The binder covers a mostly helical surface of a PadR family transcriptional regulator from Bacillota. Tyrosines, glutamates and a histidine line this patch, and neighbouring strands contribute arginines.

Target sequence: MQKEDYIVMILLRLLTVKDLYGYEMMEKLEILSNEYFKLKAGTLYPILHNMEELELIESYEEKADNGRMRKYYCIKNKGRKALKEKKSQWDKYVLMINNIVEGEIIYDN

Starting binder, an 84-residue minibinder: GLSEAGKRLLLVSEAAKAAGLIPADIFDPNEDYDDDPDFTLEEVYDALADAVDDHLDEIAEVLGMTPDELDALIDEIAEEVRAQ

Co-folded model of the target and the binder:
């Protein structure tokens, strides 16, 4: 699924900066995308579960100041490799699209 | 019909939305929730609790309660969600 693929790439990128909890990922993605990505919890959490199954990320709990537990996610080495591969695939895709849209088109006889 | 926990989660989610927080829509009662083990009411609670913890005063103001009252409400919801 192409949409899910670039969402995974973006989430992995966010996690390279620091460990994040689920609400924080939703908030940061919405802000950074200028509200293009308004992920609901029902969309985000299934994606996170799949990323955990693939061992791209792992989770841990940390107690907040008020005593409530927060579940944080952190990127694993396999996730860093996947990010690099997904970025390369994205760059090739964008180059292909731009060559068609912006480049000179000549039909040969 | 929403459960009692779902009704209280909706109340808190609507207050966060009214406060103009990002993300604005954490819980959508009109969304077709499947019996999907990858998404649960407990996960909705987790997202809302985190939002409340990050924006306690703003959300409490919208609800017309003190921050301490909202904090206690979130703990009560947790027990309701986990008891089901």
């Amino acid at each position: 699924m192409q949409k899910e693929d670039y969402i995974v790439m973006i989430l992995l990128r966010l996690l390279t900066v620091k460990d994040l909890y689920g609400y924080e990922m939703m908030e940061k993605l919405e802000i950074l995308s200028n509200e293009y990505f308004k992920l609901k919890a029902g969309t985000l959490y299934p994606i996170l579960h799949n990323m955990e199954e693939l061992e791209l990320i792992e989770s841990y709990e940390e107690k907040a100041d008020n005593g409530r537990m927060r579940k944080y996610y952190c990127i694993k080495n396999k996730g860093r490799k996947a990010l690099k591969e997904k970025k390369s695939q994205w760059d090739k895709y964008v180059l292909m699209i731009n060559n068609i849209v912006e480049g000179e088109i000549i039909y040969d006889n | 019909g929403l459960s009692e926990a779902g009704k209280r989660l909706l109340l808190v989610s609507e207050a966060a939305k009214a406060a103009g927080l990002i993300p604005a829509d954490i819980f959508d009662p009109n969304e077709d929730y499947d019996d999907d083990p990858d998404f649960t009411l407990e996960e909705v609670y987790d997202a809302l609790a985190d939002a409340v913890d990050d924006h306690l005063d703003e959300i409490a103001e919208v609800l017309g309660m003190t921050p301490d009252e909202l904090d206690a409400l979130i703990d009560e919801i947790a027990e309701e969600v986990r008891a089901q």

All structures and outcomes here are computed by a model, not measured in an experiment. Each variant is built from, and compared with, the best design so far, called the incumbent. Target residues are always identified as such; all others belong to the binder.

What follows from changing Ile22 to Val, Glu43 to Thr and Ala51 to Tyr? Loop residue Ile22 touches target Glu30 and hydrogen-bonds through its backbone to target Tyr23. In helix 2, Glu43 contacts target Tyr45 and His49, and Ala51 rests against target Tyr23.

Predicted affinity decreases sharply, and the model cannot place the binder with confidence. A tyrosine may be too large for the space Ala51 fills, though any of the replacements could be responsible.

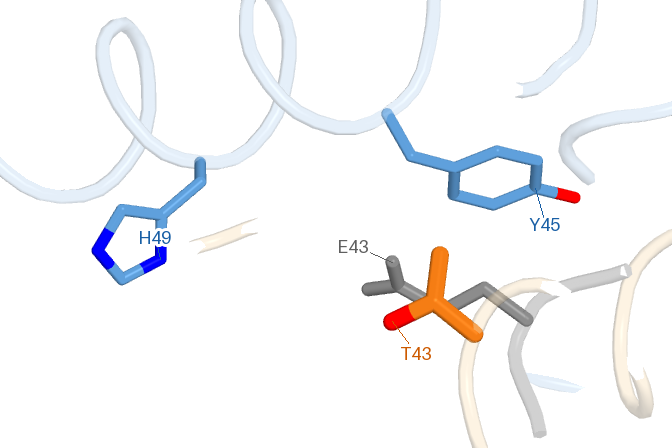
Glu43 to Thr is shown beside target Tyr45 and His49, with the old side chain gray, the new one orange and target residues blue. Here and below, any dashes link polar atoms that lie close in one sampled model; the text follows the consensus of the predictions, so the two can differ.

How does the design fare with Ile22 to Leu, Pro23 to Phe and Asp54 to Tyr? Ile22 meets target Tyr23 and Glu30, and Pro23 lies against target Tyr23 and Met26. Asp54, in helix 2, hydrogen-bonds to target Tyr21 and pairs with target Arg70, close to the like charge of target Glu27.

It is less likely to bind, by the model. Leu22 only grazes the target, Phe23 keeps just target Tyr23, and Tyr54 lies against target Tyr21, Tyr23 and Glu27. The new packing may not repay the lost polar bonds.

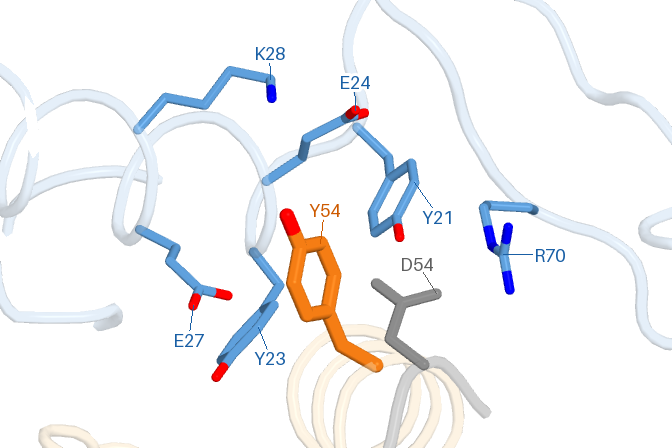
Asp54 to Tyr is shown among target Tyr21, Tyr23, Glu27 and Arg70.

What about Glu43 to Ile, Asp54 to Glu and Ile74 to Ala? Glu43 hydrogen-bonds to target His49, Asp54 engages target Tyr21 and Arg70, and Ile74, in helix 4, leans on target Arg68.

By the model, this variant is far less likely to bind. No reliable bound arrangement emerges, perhaps because separate parts of the interface are disturbed at once.

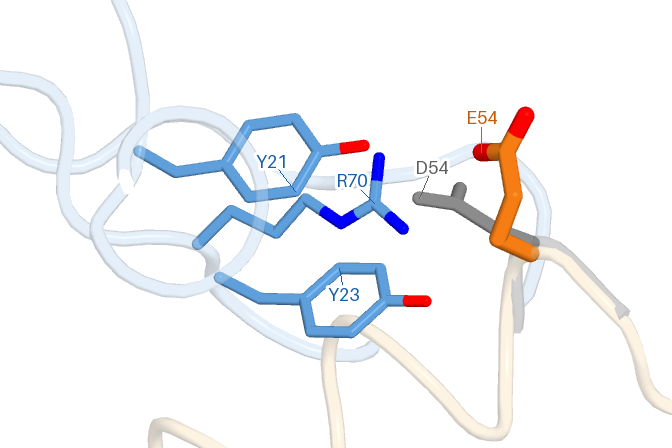
Asp54 to Glu is overlaid on the incumbent's pose near target Tyr21, Tyr23 and Arg70.

Does it matter if Glu31, a loop residue with no lasting target contact, goes to Trp?

Predicted affinity stays about the same, and the starting design remains the incumbent. The tryptophan finds no stable partner either, so its large ring presumably has nothing to contribute.

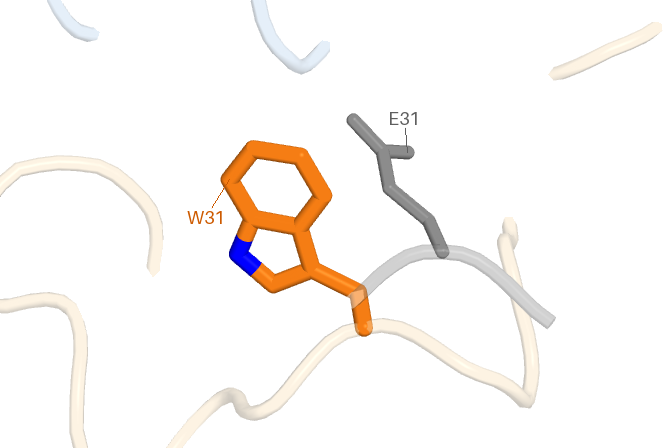
Glu31 to Trp is shown with the old binder overlaid on the new pose and no target residue nearby.

What do the loop replacements Asp25 to Glu, Asp38 to Ser and Phe39 to Leu bring? Asp25 brushes target Lys40, Asp38 contacts target Pro46 and His49, and Phe39 covers target Ala41, Gly42, Tyr45 and Pro46.

Predicted affinity decreases. Glu25 gains a salt bridge to target Lys40, but Ser38 scarcely reaches target Pro46 and Leu39 loses it. Thinner coverage of this helix probably outweighs the new charge pair.

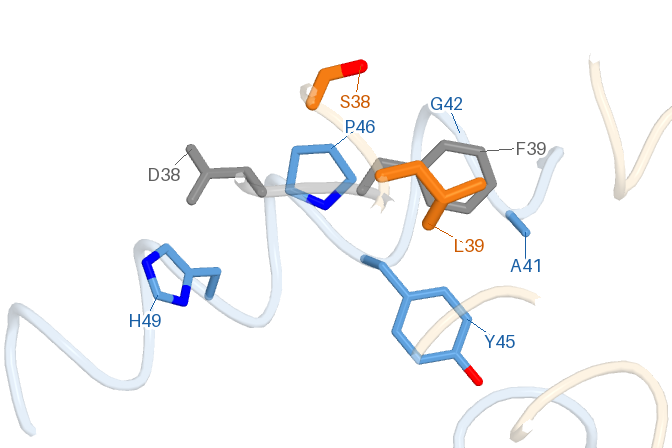
Phe39 to Leu and Asp38 to Ser face target Ala41, Gly42, Tyr45, Pro46 and His49.

What happens with Glu43 to Val alone? The glutamate lies against target Tyr45 and hydrogen-bonds to target His49.

The model finds binding about as likely as before, so the incumbent stays. Val43 touches target Ala41 and Tyr45, and Ile26 gains a backbone bond to target Ala41, while Asp38 loses its contacts. Gains and losses appear to cancel.

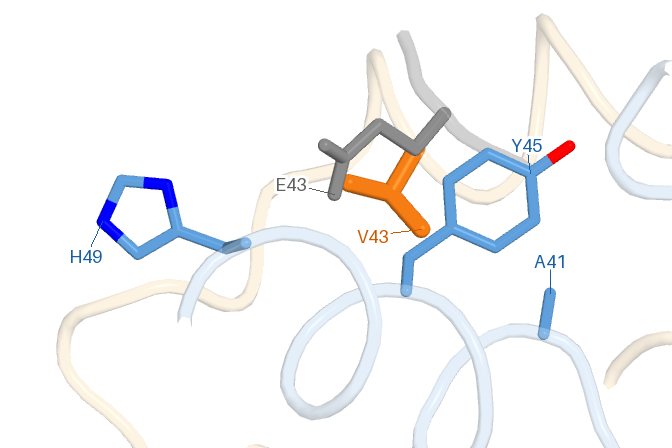
Glu43 to Val is shown with target Ala41, Tyr45 and His49.

How do Ile22 to Lys, Ala47 to Trp and His55 to Ile combine? Ile22 contacts target Tyr23 and Glu30, Ala47 in helix 2 skims target Tyr23 and Tyr45, and loop residue His55 hydrogen-bonds to target Tyr23.

A large decrease in predicted affinity follows, and the binder's position becomes uncertain. Crowding by the tryptophan is plausible, but all the replaced residues border target Tyr23, so the cause is not isolated.

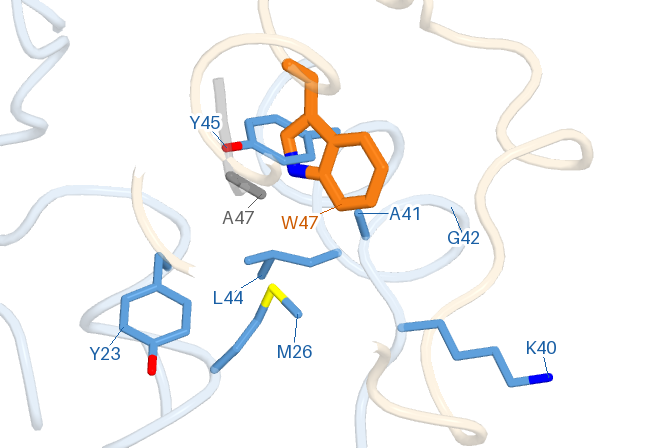
Ala47 to Trp is overlaid on the incumbent's pose near target Tyr23, Met26, Ala41 and Tyr45.

What is the effect of Glu43 to Asp, which shortens the acid that meets target Tyr45 and His49?

Predicted affinity increases greatly, and this variant becomes the incumbent. Asp43 keeps both contacts and now also nestles against target His49. Elsewhere, the backbones of Pro23 and Ile26 bond to target Tyr23 and Ala41 respectively, and Glu31 pairs with target Lys40. The shorter side chain may let the binder settle closer while preserving the hydrogen bond that valine cannot make.

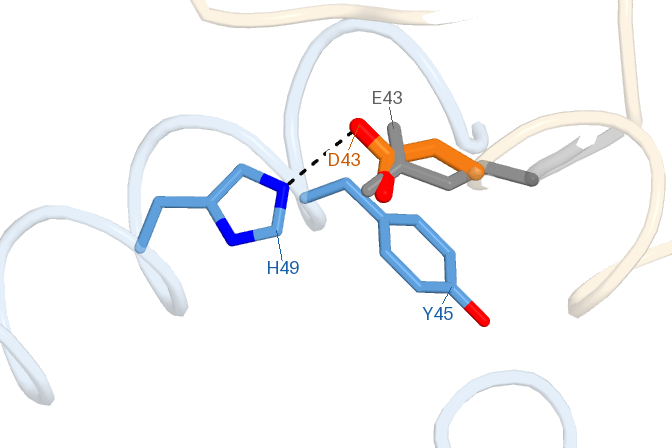
Glu43 to Asp is shown beside target Tyr45 and His49.

What comes of Leu11 to Glu, at a helix 1 position with no persistent target contact?

The design is much less likely to bind, by the model. Glu11 does not engage the target either, yet loop contacts shift: Ile22 leaves target Glu30 and Pro23 leaves target Tyr23. Leu11 probably supports the binder's own core, where a charge would be costly.

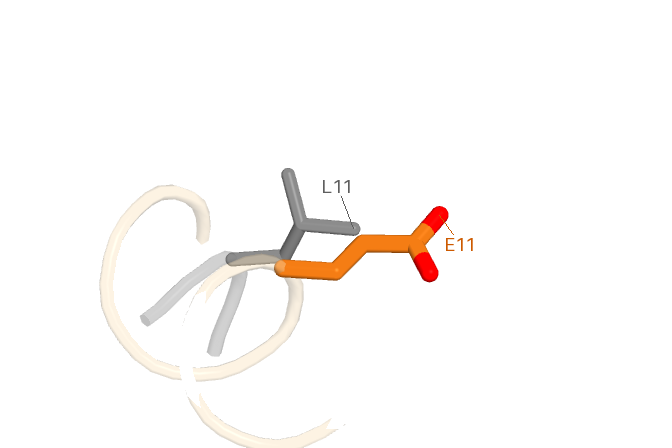
Leu11 to Glu is shown with no target residue in range.

Where do Ile22 to Ser, Asp50 to Asn and Arg82 to Glu lead? Ile22 touches target Glu30. Asp50, in helix 2, lies against target Tyr21 and Tyr23 and forms a salt bridge with target Arg70, while Arg82, in helix 4, has no regular target partner.

By the model, binding is more likely, and all three replacements are carried forward. Ser22 hydrogen-bonds to target Glu30, Asn50 to target Arg70 and Asp46 to target Tyr45. The backbone bond to target Ala41 passes from Ile26 to Asp25, and salt bridges to target Lys40 disappear. A hydroxyl plausibly suits the target's glutamate better than a hydrocarbon does, though the credit cannot be divided.

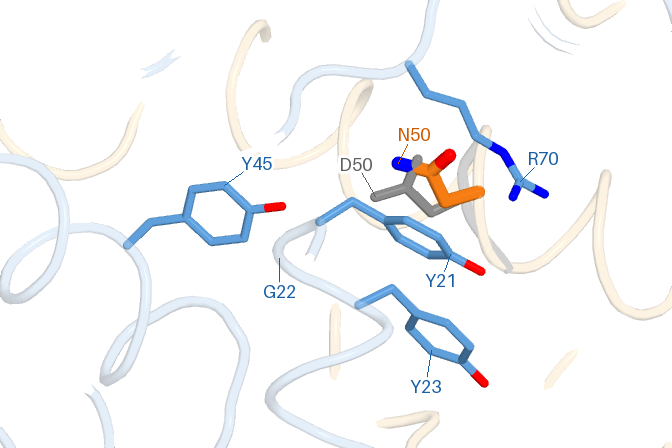
Asp50 to Asn sits among target Tyr21, Tyr23, Tyr45 and Arg70.

How does the binder respond to Lys17 to Glu, a charge reversal in helix 1 at a residue with no stable target contact?

Its predicted affinity decreases. Glu17 likewise has no target partner, but Asp25 trades its backbone bond to target Ala41 for a salt bridge to target Lys40. Extra negative charge on an already acidic binder may unsettle the loop.

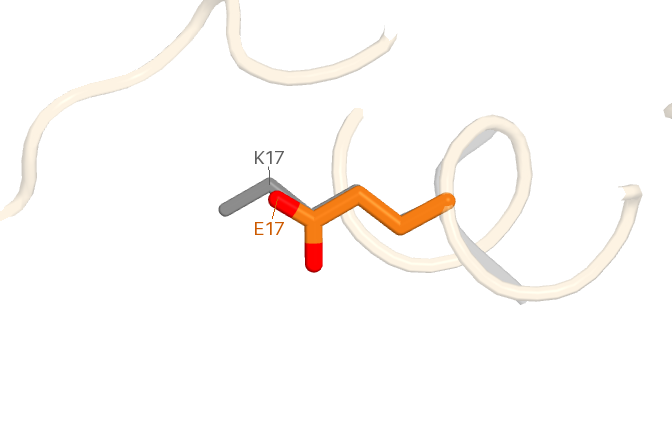
Lys17 to Glu appears without any nearby target residue.

What results from Ser22 to Gln, Ile26 to Thr and Asp38 to Ser? Among these loop residues, Ser22 bonds to target Glu30, Ile26 rests on target Tyr23 and Ala41, and Asp38 touches target Pro46.

The model rates this variant less likely to bind. Gln22 reaches target Tyr23, Met26 and Leu39 instead, Thr26 loses target Tyr23, and Ser38 retains target Pro46. The backbone bonds from Pro23 and Asp25 vanish, suggesting a poorer fit of the loop.

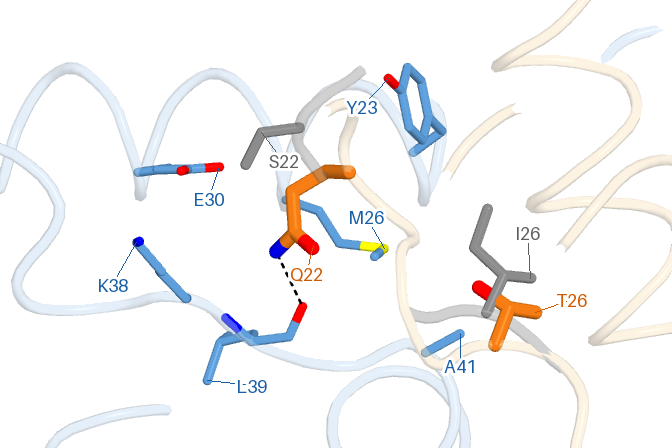
Ser22 to Gln and Ile26 to Thr are shown with target Tyr23, Met26, Glu30, Leu39 and Ala41.

Does anything change with Val44 to Ala? This helix 2 residue neighbours Asp43 but makes no sustained target contact.

There is a decrease in predicted affinity. Ala44 also lacks a target partner, while Ile26 stops packing against target Ala41 and takes back the backbone bond from Asp25. The valine may brace the binder internally, although the contacts do not establish this.

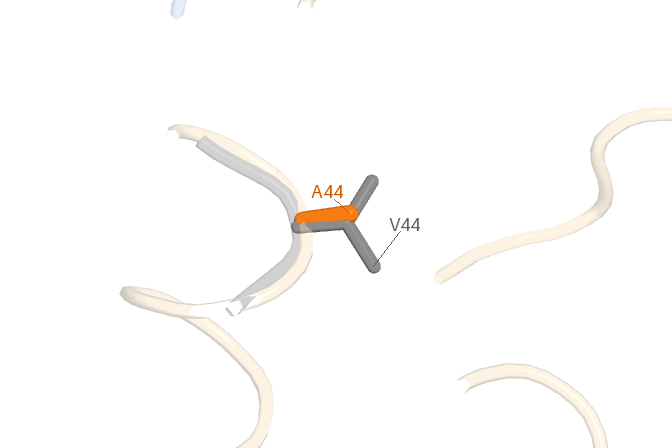
Val44 to Ala is shown with no target residue close enough to draw.

What do Gly6 to Gln, Ser13 to Asn and Asp71 to Ser do together? Gly6 and Ser13, in helix 1, have no consistent target contacts. Asp71, in helix 4, holds target Arg68 by a salt bridge and a backbone hydrogen bond.

Predicted affinity increases, making this the new incumbent. Ser71 keeps the backbone bond and exchanges the salt bridge for a hydrogen bond, while Gln6 and Asn13 stay off the interface. These contacts do not explain the gain; replacing a flexible glycine might steady helix 1.

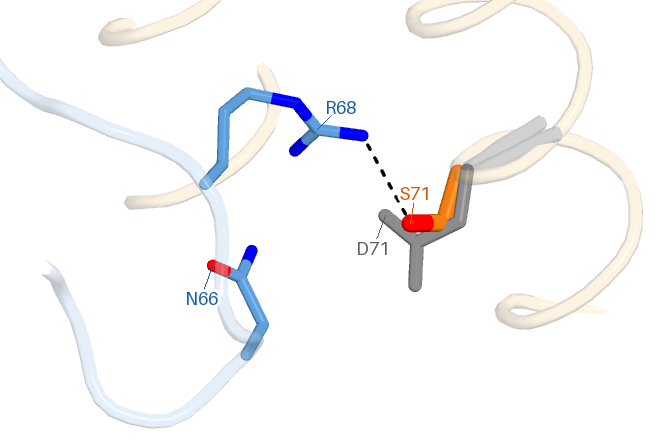
Asp71 to Ser lies near target Asn66 and Arg68.

How does a variant with Ile26 to Phe, Asp43 to Asn and Asp75 to Ala compare? Ile26 touches target Tyr23 and Ala41, Asp43 engages target Tyr45 and His49, and Asp75, in helix 4, pairs with target Arg68.

Binding becomes less likely, by the model. Phe26 adds contact with target Met26, but Asn43 loses target His49 and Ala75 lets go of target Arg68. Removing these acids may cost more than the new contacts return.

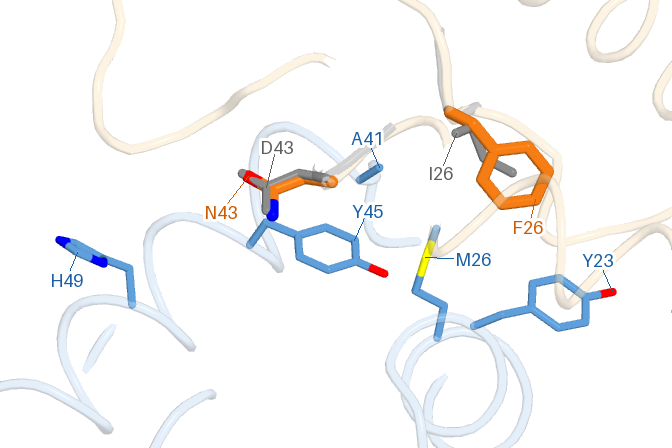
Ile26 to Phe and Asp43 to Asn are shown with target Tyr23, Met26, Ala41, Tyr45 and His49.

And what of Pro23 to Ser, Asp25 to Asn and Ala47 to Gly? Pro23 sits against target Tyr23, Met26 and Glu27, Asp25 contacts target Lys40 and Ala41, and Ala47 touches target Tyr45.

Predicted affinity is essentially unchanged, and the incumbent is retained. Asn25 disengages, but Ser23 hydrogen-bonds to target Glu30 and the Gly47 backbone to target Tyr45, which may compensate.

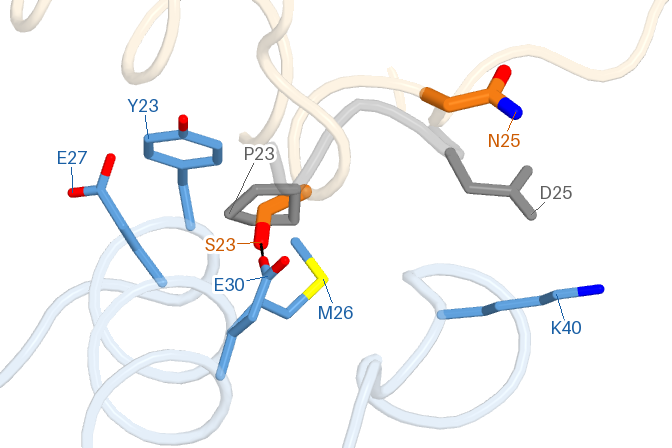
Pro23 to Ser and Asp25 to Asn appear with target Tyr23, Met26, Glu27, Glu30 and Lys40.

What happens when Ser22 to Tyr accompanies Asp43 to Glu and Asn50 to Asp, the latter two restoring starting residues? Ser22, Asp43 and Asn50 hydrogen-bond to target Glu30, His49 and Arg70 respectively.

Predicted affinity decreases steeply. Each new side chain keeps that partner, but Glu43 no longer lies snugly against target His49, and Pro23 and Asp25 lose their backbone bonds. The earlier single replacement at position 43 makes the longer acid a likely contributor, without clearing the other two.

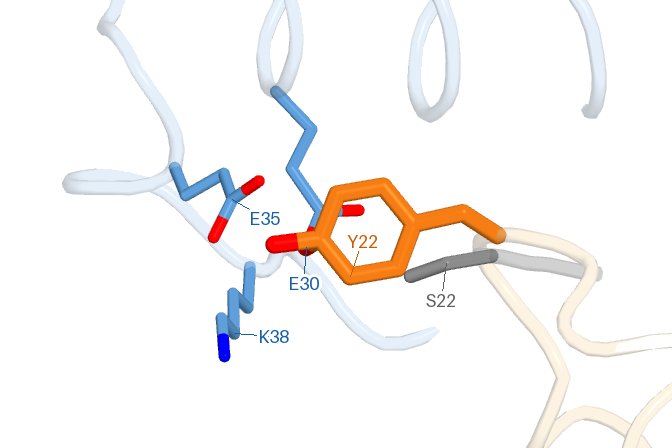
Ser22 to Tyr is shown near target Glu30, Glu35 and Lys38.

What does Asp53 to Thr do? This helix 2 aspartate hydrogen-bonds to target Asn66 and forms a salt bridge with target Arg68.

The variant is less likely to bind, by the model, and is set aside. Thr53 hydrogen-bonds to target Arg68 and touches target Arg70, but the salt bridge and the bond to target Asn66 are gone, as are the Asp25 contacts. A carboxylate seems better suited to this arginine-rich edge.

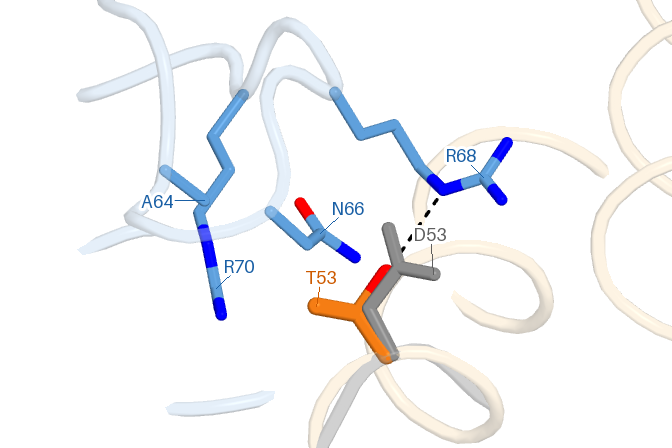
Asp53 to Thr is shown with target Ala64, Asn66, Arg68 and Arg70.

The best design overall carries Gly6 to Gln, Ser13 to Asn, Ile22 to Ser, Glu43 to Asp, Asp50 to Asn, Asp71 to Ser and Arg82 to Glu. Its interface is confidently modelled, and its predicted affinity is far above that of the start.

Final sequence: GLSEAQKRLLLVNEAAKAAGLSPADIFDPNEDYDDDPDFTLEDVYDALANAVDDHLDEIAEVLGMTPDELSALIDEIAEEVEAQ

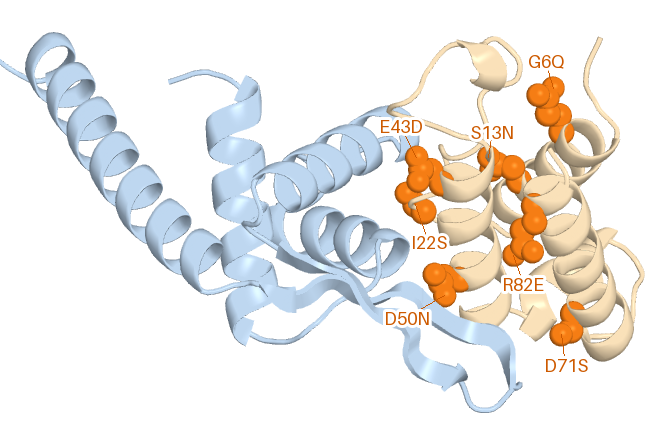
The whole final complex shows the target in pale blue and the binder in pale orange, with side chains that differ from the start as orange spheres.

Against this target, the predictions favor short polar side chains along helix 2. The clearest cases are Asp43, against target Tyr45 and His49, and Asp53, against target Asn66 and Arg68. Asn50 and Asp54 engage target Tyr21 and Arg70, while Ser71, Ile74 and Asp75 surround target Arg68 from helix 4.

Combined replacements give weaker evidence, but in the loops they point to a small hydrogen-bond donor at position 22 for target Glu30, hydrophobic Ile26 for target Tyr23 and Ala41, and aromatic Phe39 over target Gly42, Tyr45 and Pro46. They also suggest keeping positions 47 and 51 small, since these face target tyrosines.

The predictions argue against lengthening the acid at 43, replacing the acid at 53 with threonine, or counting on salt bridges to target Lys40, which appear in stronger and weaker predicted binders alike. They also favor keeping Leu11, Lys17 and Val44, which have no steady hold on the target but may keep the binding surface in shape.